Editing a nanobody against a DUF4160 protein

The target, a DUF4160 domain-containing protein from Chloroflexota: MSPTVLNRREHGFDVRIYTKDHAPAHVHVFNGDNEAKVSLDPIAVIDNWGFSNRDIKNILELILKYQARLLQVWDTYHPIRQEGDEDDSSE

The starting nanobody: QVQLQESGGGLVQAGGSLRLSCAASGRTSSLSGMGWFRQAPGKEREFVAAIRFVDGSTYDADSVKGRFAISRDNAKNTVYLQMNSLKPEDTAVYYCAADDLPAPTTLASQYDYWGQGTQVTVSS

Folding the sequences together gives this model.
Amino acid sequence: MSPTVLNRREHGFDVRIYTKDHAPAHVHVFNGDNEAKVSLDPIAVIDNWGFSNRDIKNILELILKYQARLLQVWDTYHPIRQEGDEDDSSE
Amino acid sequence: QVQLQESGGGLVQAGGSLRLSCAASGRTSSLSGMGWFRQAPGKEREFVAAIRFVDGSTYDADSVKGRFAISRDNAKNTVYLQMNSLKPEDTAVYYCAADDLPAPTTLASQYDYWGQGTQVTVSS
């Protein structure tokens, strides 16, 4: 099962949202051996591992285009604190 | 093609305020954002704040959140850093930087243009 929200074949980069990541909302962007971390609200580059400045520009254009969808997926995986968000250690 | 000039640095008592300015000149129409970095002696240059020109949105480092505010005069090619509640650990050379990215970046390597820096010294 892939956490990929936007895939590389269609968009040039794999954009992934992980259920285990914590706020603030962000994505991990991959192509080959390269990775970047980009926050969503507001959009900002947080970390870059191997991407060129041209790649980062292209990544940001993609994230800007799909920001609303990416935030919706983030919210699906990380719902705003609700009754069911209590510590599971109380099992 | 773009020149950045910082001003407004100086000596200030802890708890005080300073306002830094950064004026951009040259081919400024290609710029999409500006930001501030700082470097204390013996430390790496660190991100402080950035502003996006198209919508005025800002991104602040956690270390200055709530104390510093970046802003822009849309009629001029000038950004500001309002620094309040200054602490001795804010002592550094502050650098203005500019980029053509469509959103902010916290990574210094992604800024194309840099100023010469302005010294801020916060005494206890």

The site on the target spans a loop (P42, I43), a strand (A44 to N48) and a helical surface (N53, I56, K57, L60, E61, L64). The nanobody meets it mainly through CDR3, with Y59 from CDR2 alongside. Numbering runs sequentially along each chain, with no antibody scheme. All structures and binding effects here are predicted by computer, and none is measured.

Each trial edits the template, meaning the best nanobody so far, and is compared with it.

Q: Claim: the CDR3 edit A103Y improves predicted binding. Agree or disagree?

A: Disagree; it is predicted to bind far worse. A103 rests against the target's I43 and L60, and with tyrosine no reliable complex emerges. The ring probably needs more room than this hydrophobic spot offers.

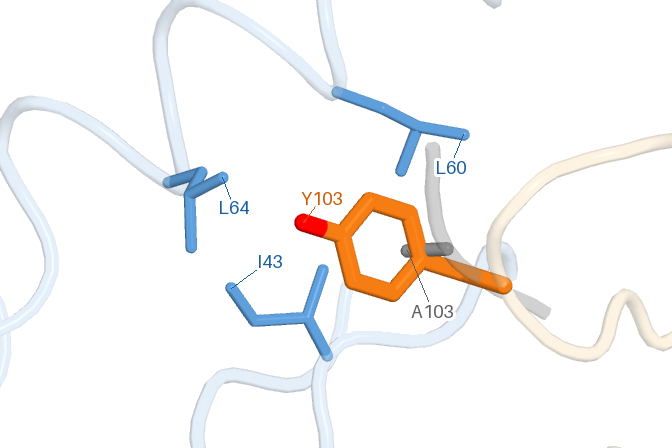
A103Y near the target's I43, L60 and L64, with the old side chain gray, the new one orange and target residues blue. Dashes in these pictures mark polar contacts in a single prediction; the description keeps to bonds found in a majority of the models.

Q: Is Q110N, in CDR3, predicted to bind better, worse or the same?

A: Far worse. Q110 lies against the target's I56, and the variant has no dependable pose. Asparagine keeps the amide but is a carbon shorter, so reach may matter here.

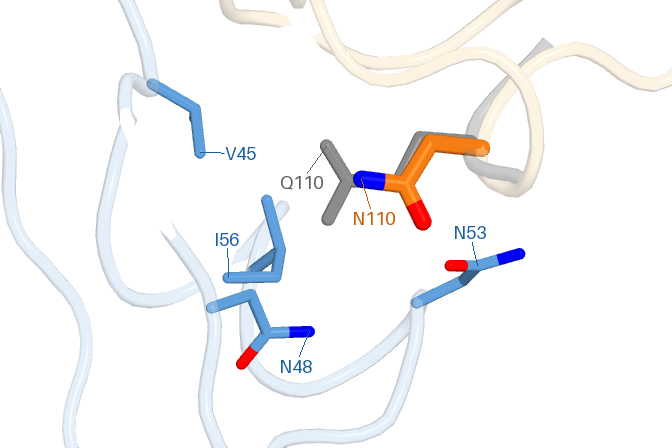
Q110N overlaid on the template's pose, near the target's V45, N48, N53 and I56.

Q: For T106I, in CDR3, which way does predicted binding move?

A: Upward: it improves. T106 hydrogen-bonds through its side chain to the backbone of the target's V45 and I46. Isoleucine trades this for contact with I46, while keeping the backbone-to-backbone bond with V45. Nonpolar packing seems worth more here than the hydroxyl. T106I joins the template.

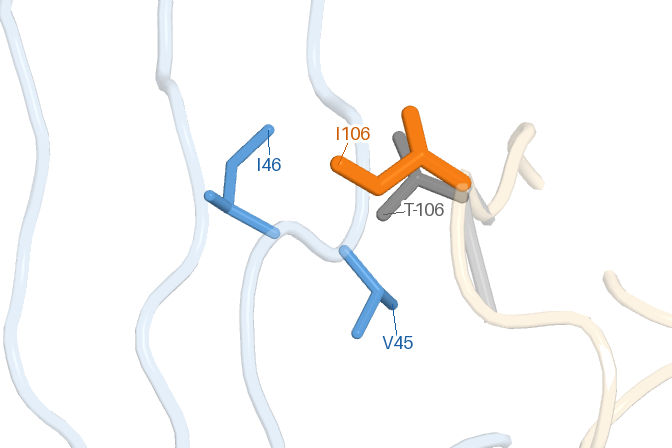
T106I beside the target's V45 and I46.

Q: Claim: A103G improves predicted binding. Agree or disagree?

A: Disagree; it is predicted to bind far worse, with no trustworthy pose. Glycine removes the methyl group that meets the target's I43 and L60, and it allows more backbone motion. Either change might unsettle this particular version of CDR3.

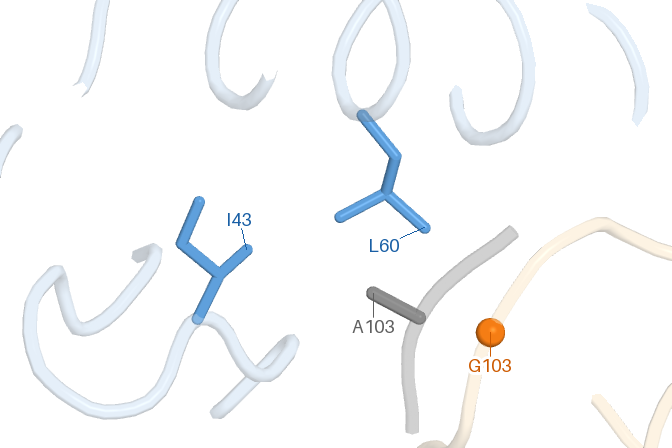
A103G overlaid on the template's pose, near the target's I43 and L60.

Q: Is P102I, in CDR3, expected to bind better, worse or the same?

A: Far worse. P102 sits against K57, L60 and L64 on the target's helix. Isoleucine keeps L60 and L64 but exchanges K57 for E61. That modest shift hardly explains the drop, so proline's rigid ring may be helping to shape the loop.

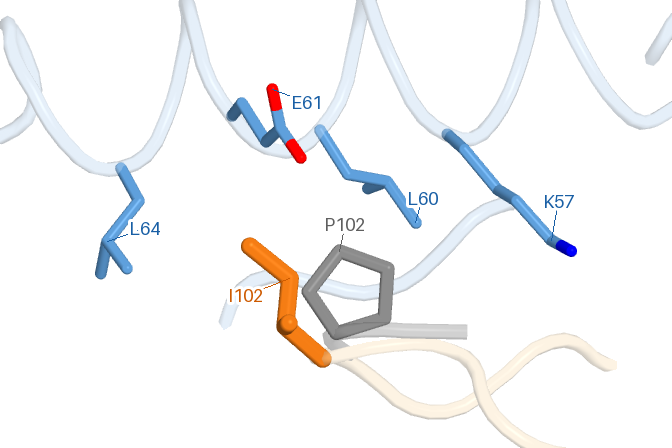
P102I beside the target's K57, L60, E61 and L64.

Q: For D100P, in CDR3, what is the direction of any predicted change in binding?

A: Steeply downward. D100 forms a salt bridge with the target's K57, and the variant finds no convincing placement. Proline both removes the charge and restricts the backbone, and either could be responsible.

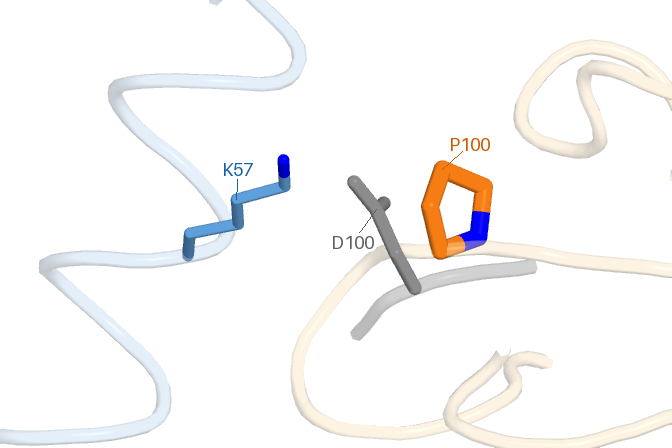
D100P overlaid on the template's pose, near the target's K57.

Q: Claim: the CDR2 edit Y59L makes a better predicted binder. Agree or disagree?

A: Disagree; it is predicted to be about equal. Y59 leans on the target's P42 and A44, which leucine only grazes, while the nanobody's P102 picks up contact with the target's E61. The aromatic ring appears dispensable, but the template keeps it.

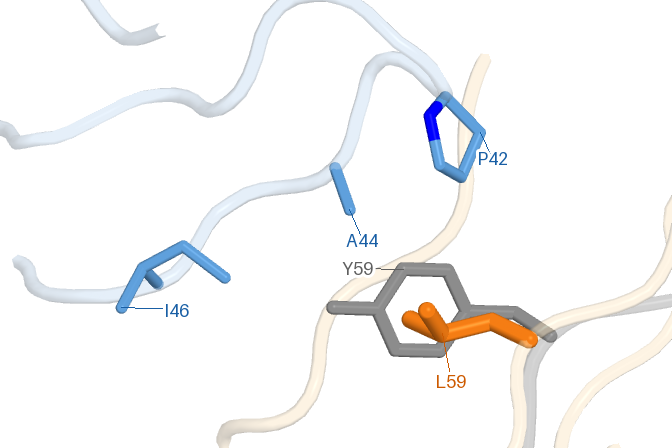
Y59L beside the target's P42, A44 and I46.

Q: Does A103N leave predicted binding better, worse or the same?

A: Far worse, and no reliable pose is found. Asparagine puts a larger, polar group where alanine meets the target's I43 and L60. These hydrocarbon side chains offer an amide no hydrogen-bond partners, which may add to any crowding.

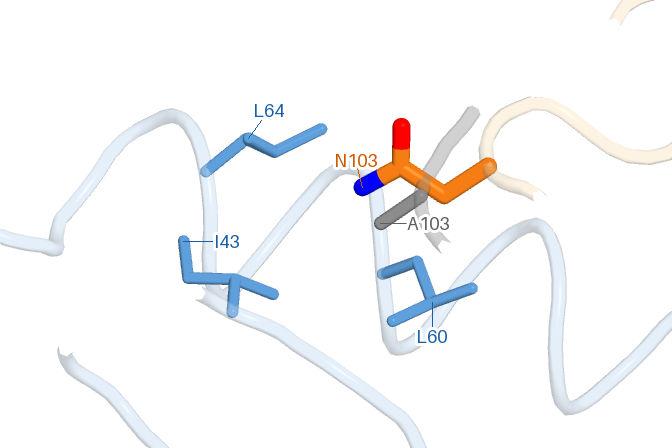
A103N overlaid on the template's pose, near the target's I43, L60 and L64.

Q: For Y59S/L101P/A103W/L107V, which way does predicted binding move?

A: Sharply downward, with no credible complex. In the template, Y59 meets the target's P42 and A44, L101 its K57 and L60, A103 its I43 and L60, and L107 its V45, D47 and N48. Tryptophan at 103 is a suspect, given the tyrosine result, but the effects cannot be separated.

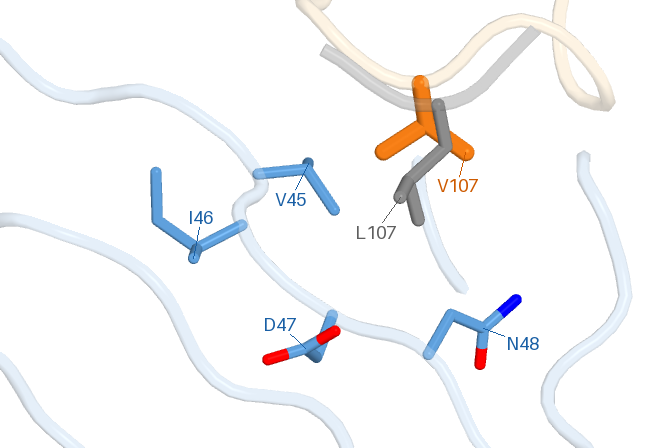
L107V overlaid on the template's pose, near the target's V45, I46, D47 and N48.

Q: Claim: Y59K strengthens predicted binding. Agree or disagree?

A: Disagree; it is predicted to bind worse, and in a different pose. Leaving the target's P42 and A44, residue 59 now forms a salt bridge with D47, hydrogen-bonds to the backbone of N48 and touches W49. These attractive contacts apparently do not repay the loss of the earlier arrangement.

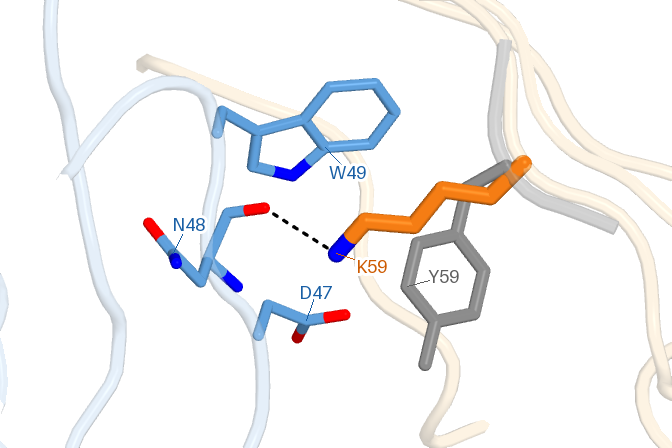
Y59K with the old binder overlaid on the new pose, near the target's D47, N48 and W49.

Q: Is P102W/I106L/L107N/Q110W, all in CDR3, expected to bind better, worse or the same?

A: Far worse, without a dependable pose. Bulky rings replace P102 and Q110, which face the target's helix. Along its strand, the side chain touching I46 changes shape, and the leucine against V45, D47 and N48 becomes polar. No single edit can be blamed.

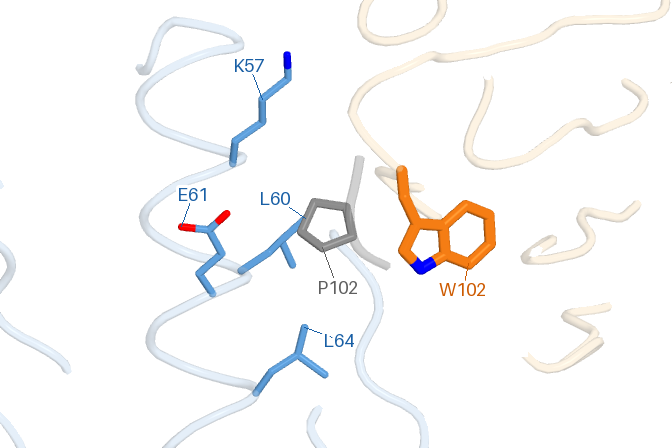
P102W overlaid on the template's pose, near the target's K57, L60, E61 and L64.

Q: For L101I/P102V/P104F/Q110L, all in CDR3, what is the direction of any predicted change in binding?

A: Steeply downward, and no convincing complex forms. L101 and P102 normally cover the target's K57 and L60, P104 bonds to its V45 backbone, and Q110 touches its I56. Losing proline at 102 was already costly alone, so this result says little about the other edits.

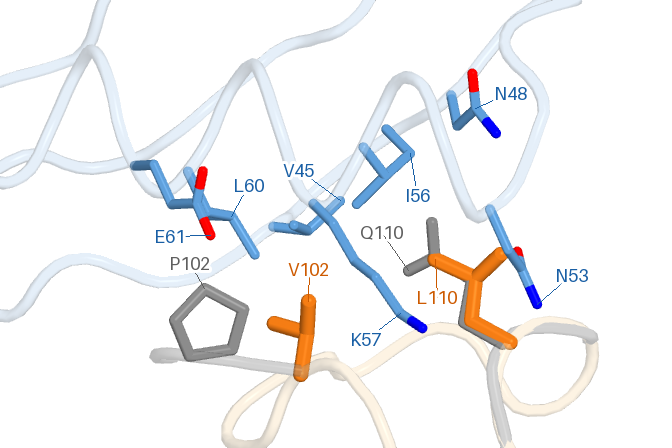
Q110L and P102V overlaid on the template's pose, near target residues including I56, K57, L60 and E61.

Q: Claim: P104W makes a better predicted binder. Agree or disagree?

A: Agree, it is predicted to bind better. Tryptophan keeps proline's backbone hydrogen bond with the target's V45, adds one with I43, and lies against P42 and A44. The nanobody's P102 also gains contact with the target's E61. Unlike proline, tryptophan has a backbone NH to donate, so both backbone and ring may help. P104W joins the template.

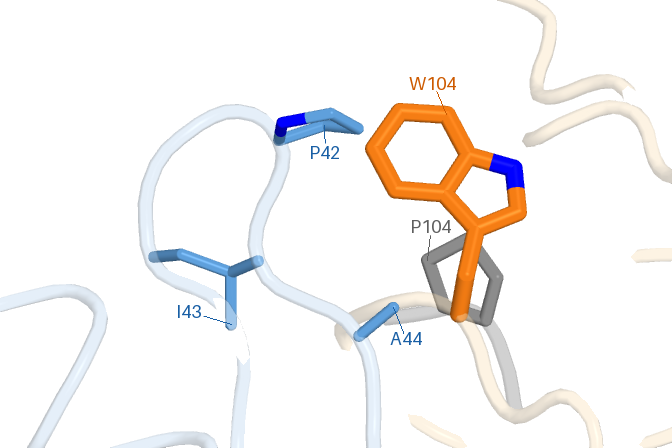
P104W beside the target's P42, I43 and A44.

Q: Is D112H, in CDR3, predicted to bind better, worse or the same?

A: Worse. D112 only brushes the target's N53, whereas histidine hydrogen-bonds to it. The contacts do not explain the decline, though an exposed hydrogen bond often earns little because water competes for it.

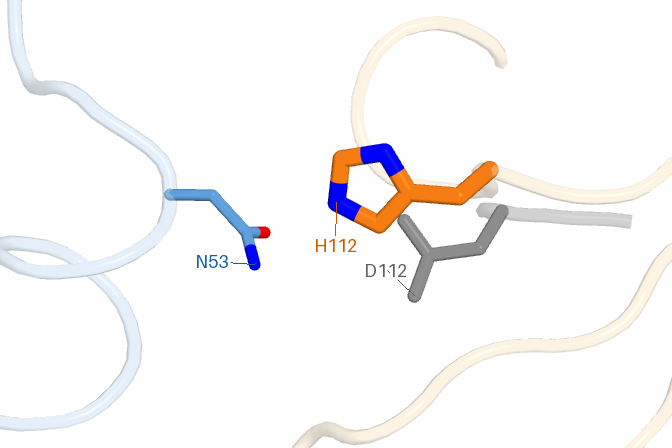
D112H beside the target's N53.

Q: For L101R, which way does predicted binding move?

A: Sharply downward, with no trustworthy pose. L101 lies against the target's K57 and L60. Arginine probably suits neither, bringing positive charge near the lysine and a polar tip near the leucine.

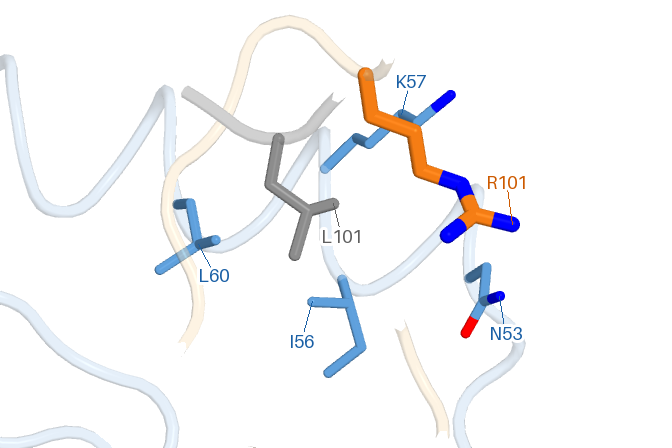
L101R overlaid on the template's pose, near the target's N53, I56, K57 and L60.

Q: Claim: G56D/A103G/W104F/S109N improves predicted binding. Agree or disagree?

A: Agree, it is predicted to bind better. F104 keeps the backbone bonds with the target's I43 and V45, and its packing extends from P42 and A44 to I43. G103 only skims I43 and L60, and the nanobody's P102 loses contact with the target's L64. Nanobody residue 56, in CDR2, makes no lasting contact before or after, and residue 109, in CDR3, still just brushes the target's N53.

A103G was very costly alone in an earlier template, so its effect depends on context. Perhaps F104 compensates by covering I43, but no edit can be credited individually. All four join the template.

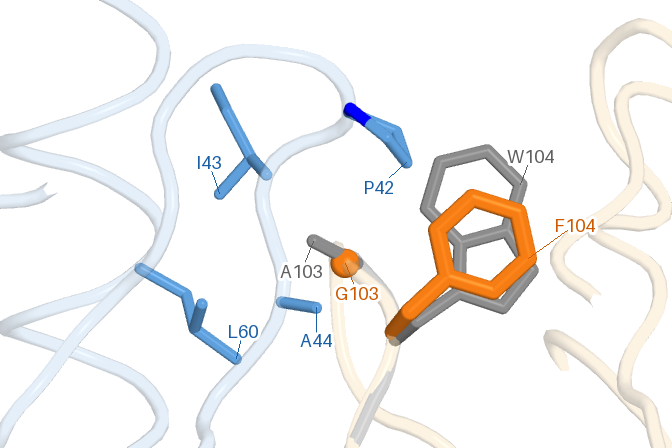
W104F and A103G beside the target's P42, I43, A44 and L60.

Q: Is Y59N/D100S/F104S/T105E expected to bind better, worse or the same?

A: Far worse, with no reliable complex. The edits remove the rings lying against the target's P42 and A44, take away the charge that pairs with its K57, and put an acid where T105 touches its V45. Any of these could contribute.

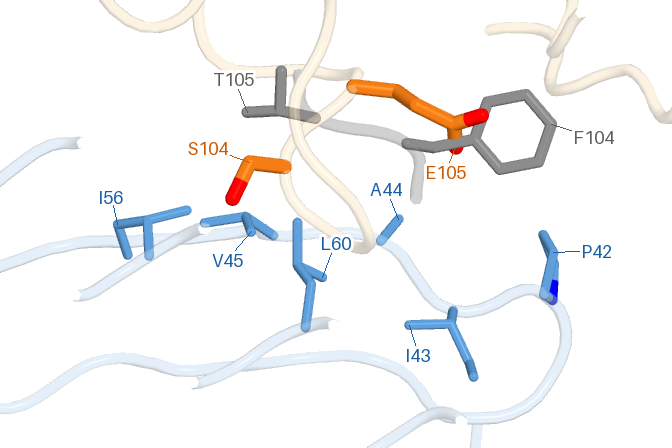
F104S and T105E overlaid on the template's pose, near target residues including P42, I43, A44 and V45.

The best design overall carries G56D/A103G/P104F/T106I/S109N. It is predicted to bind far better than the starting nanobody, and its interface is modelled with confidence.

Its sequence: QVQLQESGGGLVQAGGSLRLSCAASGRTSSLSGMGWFRQAPGKEREFVAAIRFVDDSTYDADSVKGRFAISRDNAKNTVYLQMNSLKPEDTAVYYCAADDLPGFTILANQYDYWGQGTQVTVSS

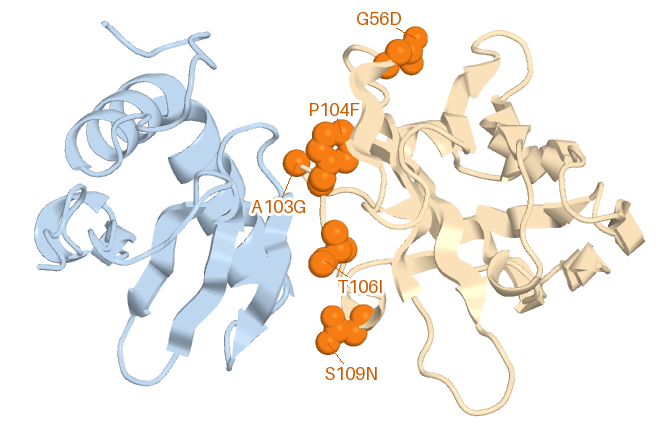
The whole final complex, with the target pale blue, the nanobody pale orange and side chains that differ from the start as orange spheres.

The predictions favor a CDR3 that pairs its backbone with the target's I43 and V45 and surrounds those bonds with nonpolar contact. That means an aromatic residue at nanobody position 104, against the target's P42 and A44, and isoleucine at 106, against its I46. T105 and L107 also line the strand, though neither is tested alone.

Facing the target's helix, the predictions favor keeping the nanobody's acidic D100 by K57, hydrophobic L101 and rigid P102 over L60, and the full reach of Q110 toward I56. Position 103 should stay small: alanine, or glycine in the setting of the best design. Position 59 accepts tyrosine or leucine.

They disfavor bulky or polar groups at 103, positive charge at 59 or 101, and histidine at 112. A new hydrogen bond or salt bridge does not by itself make a better predicted binder for this target.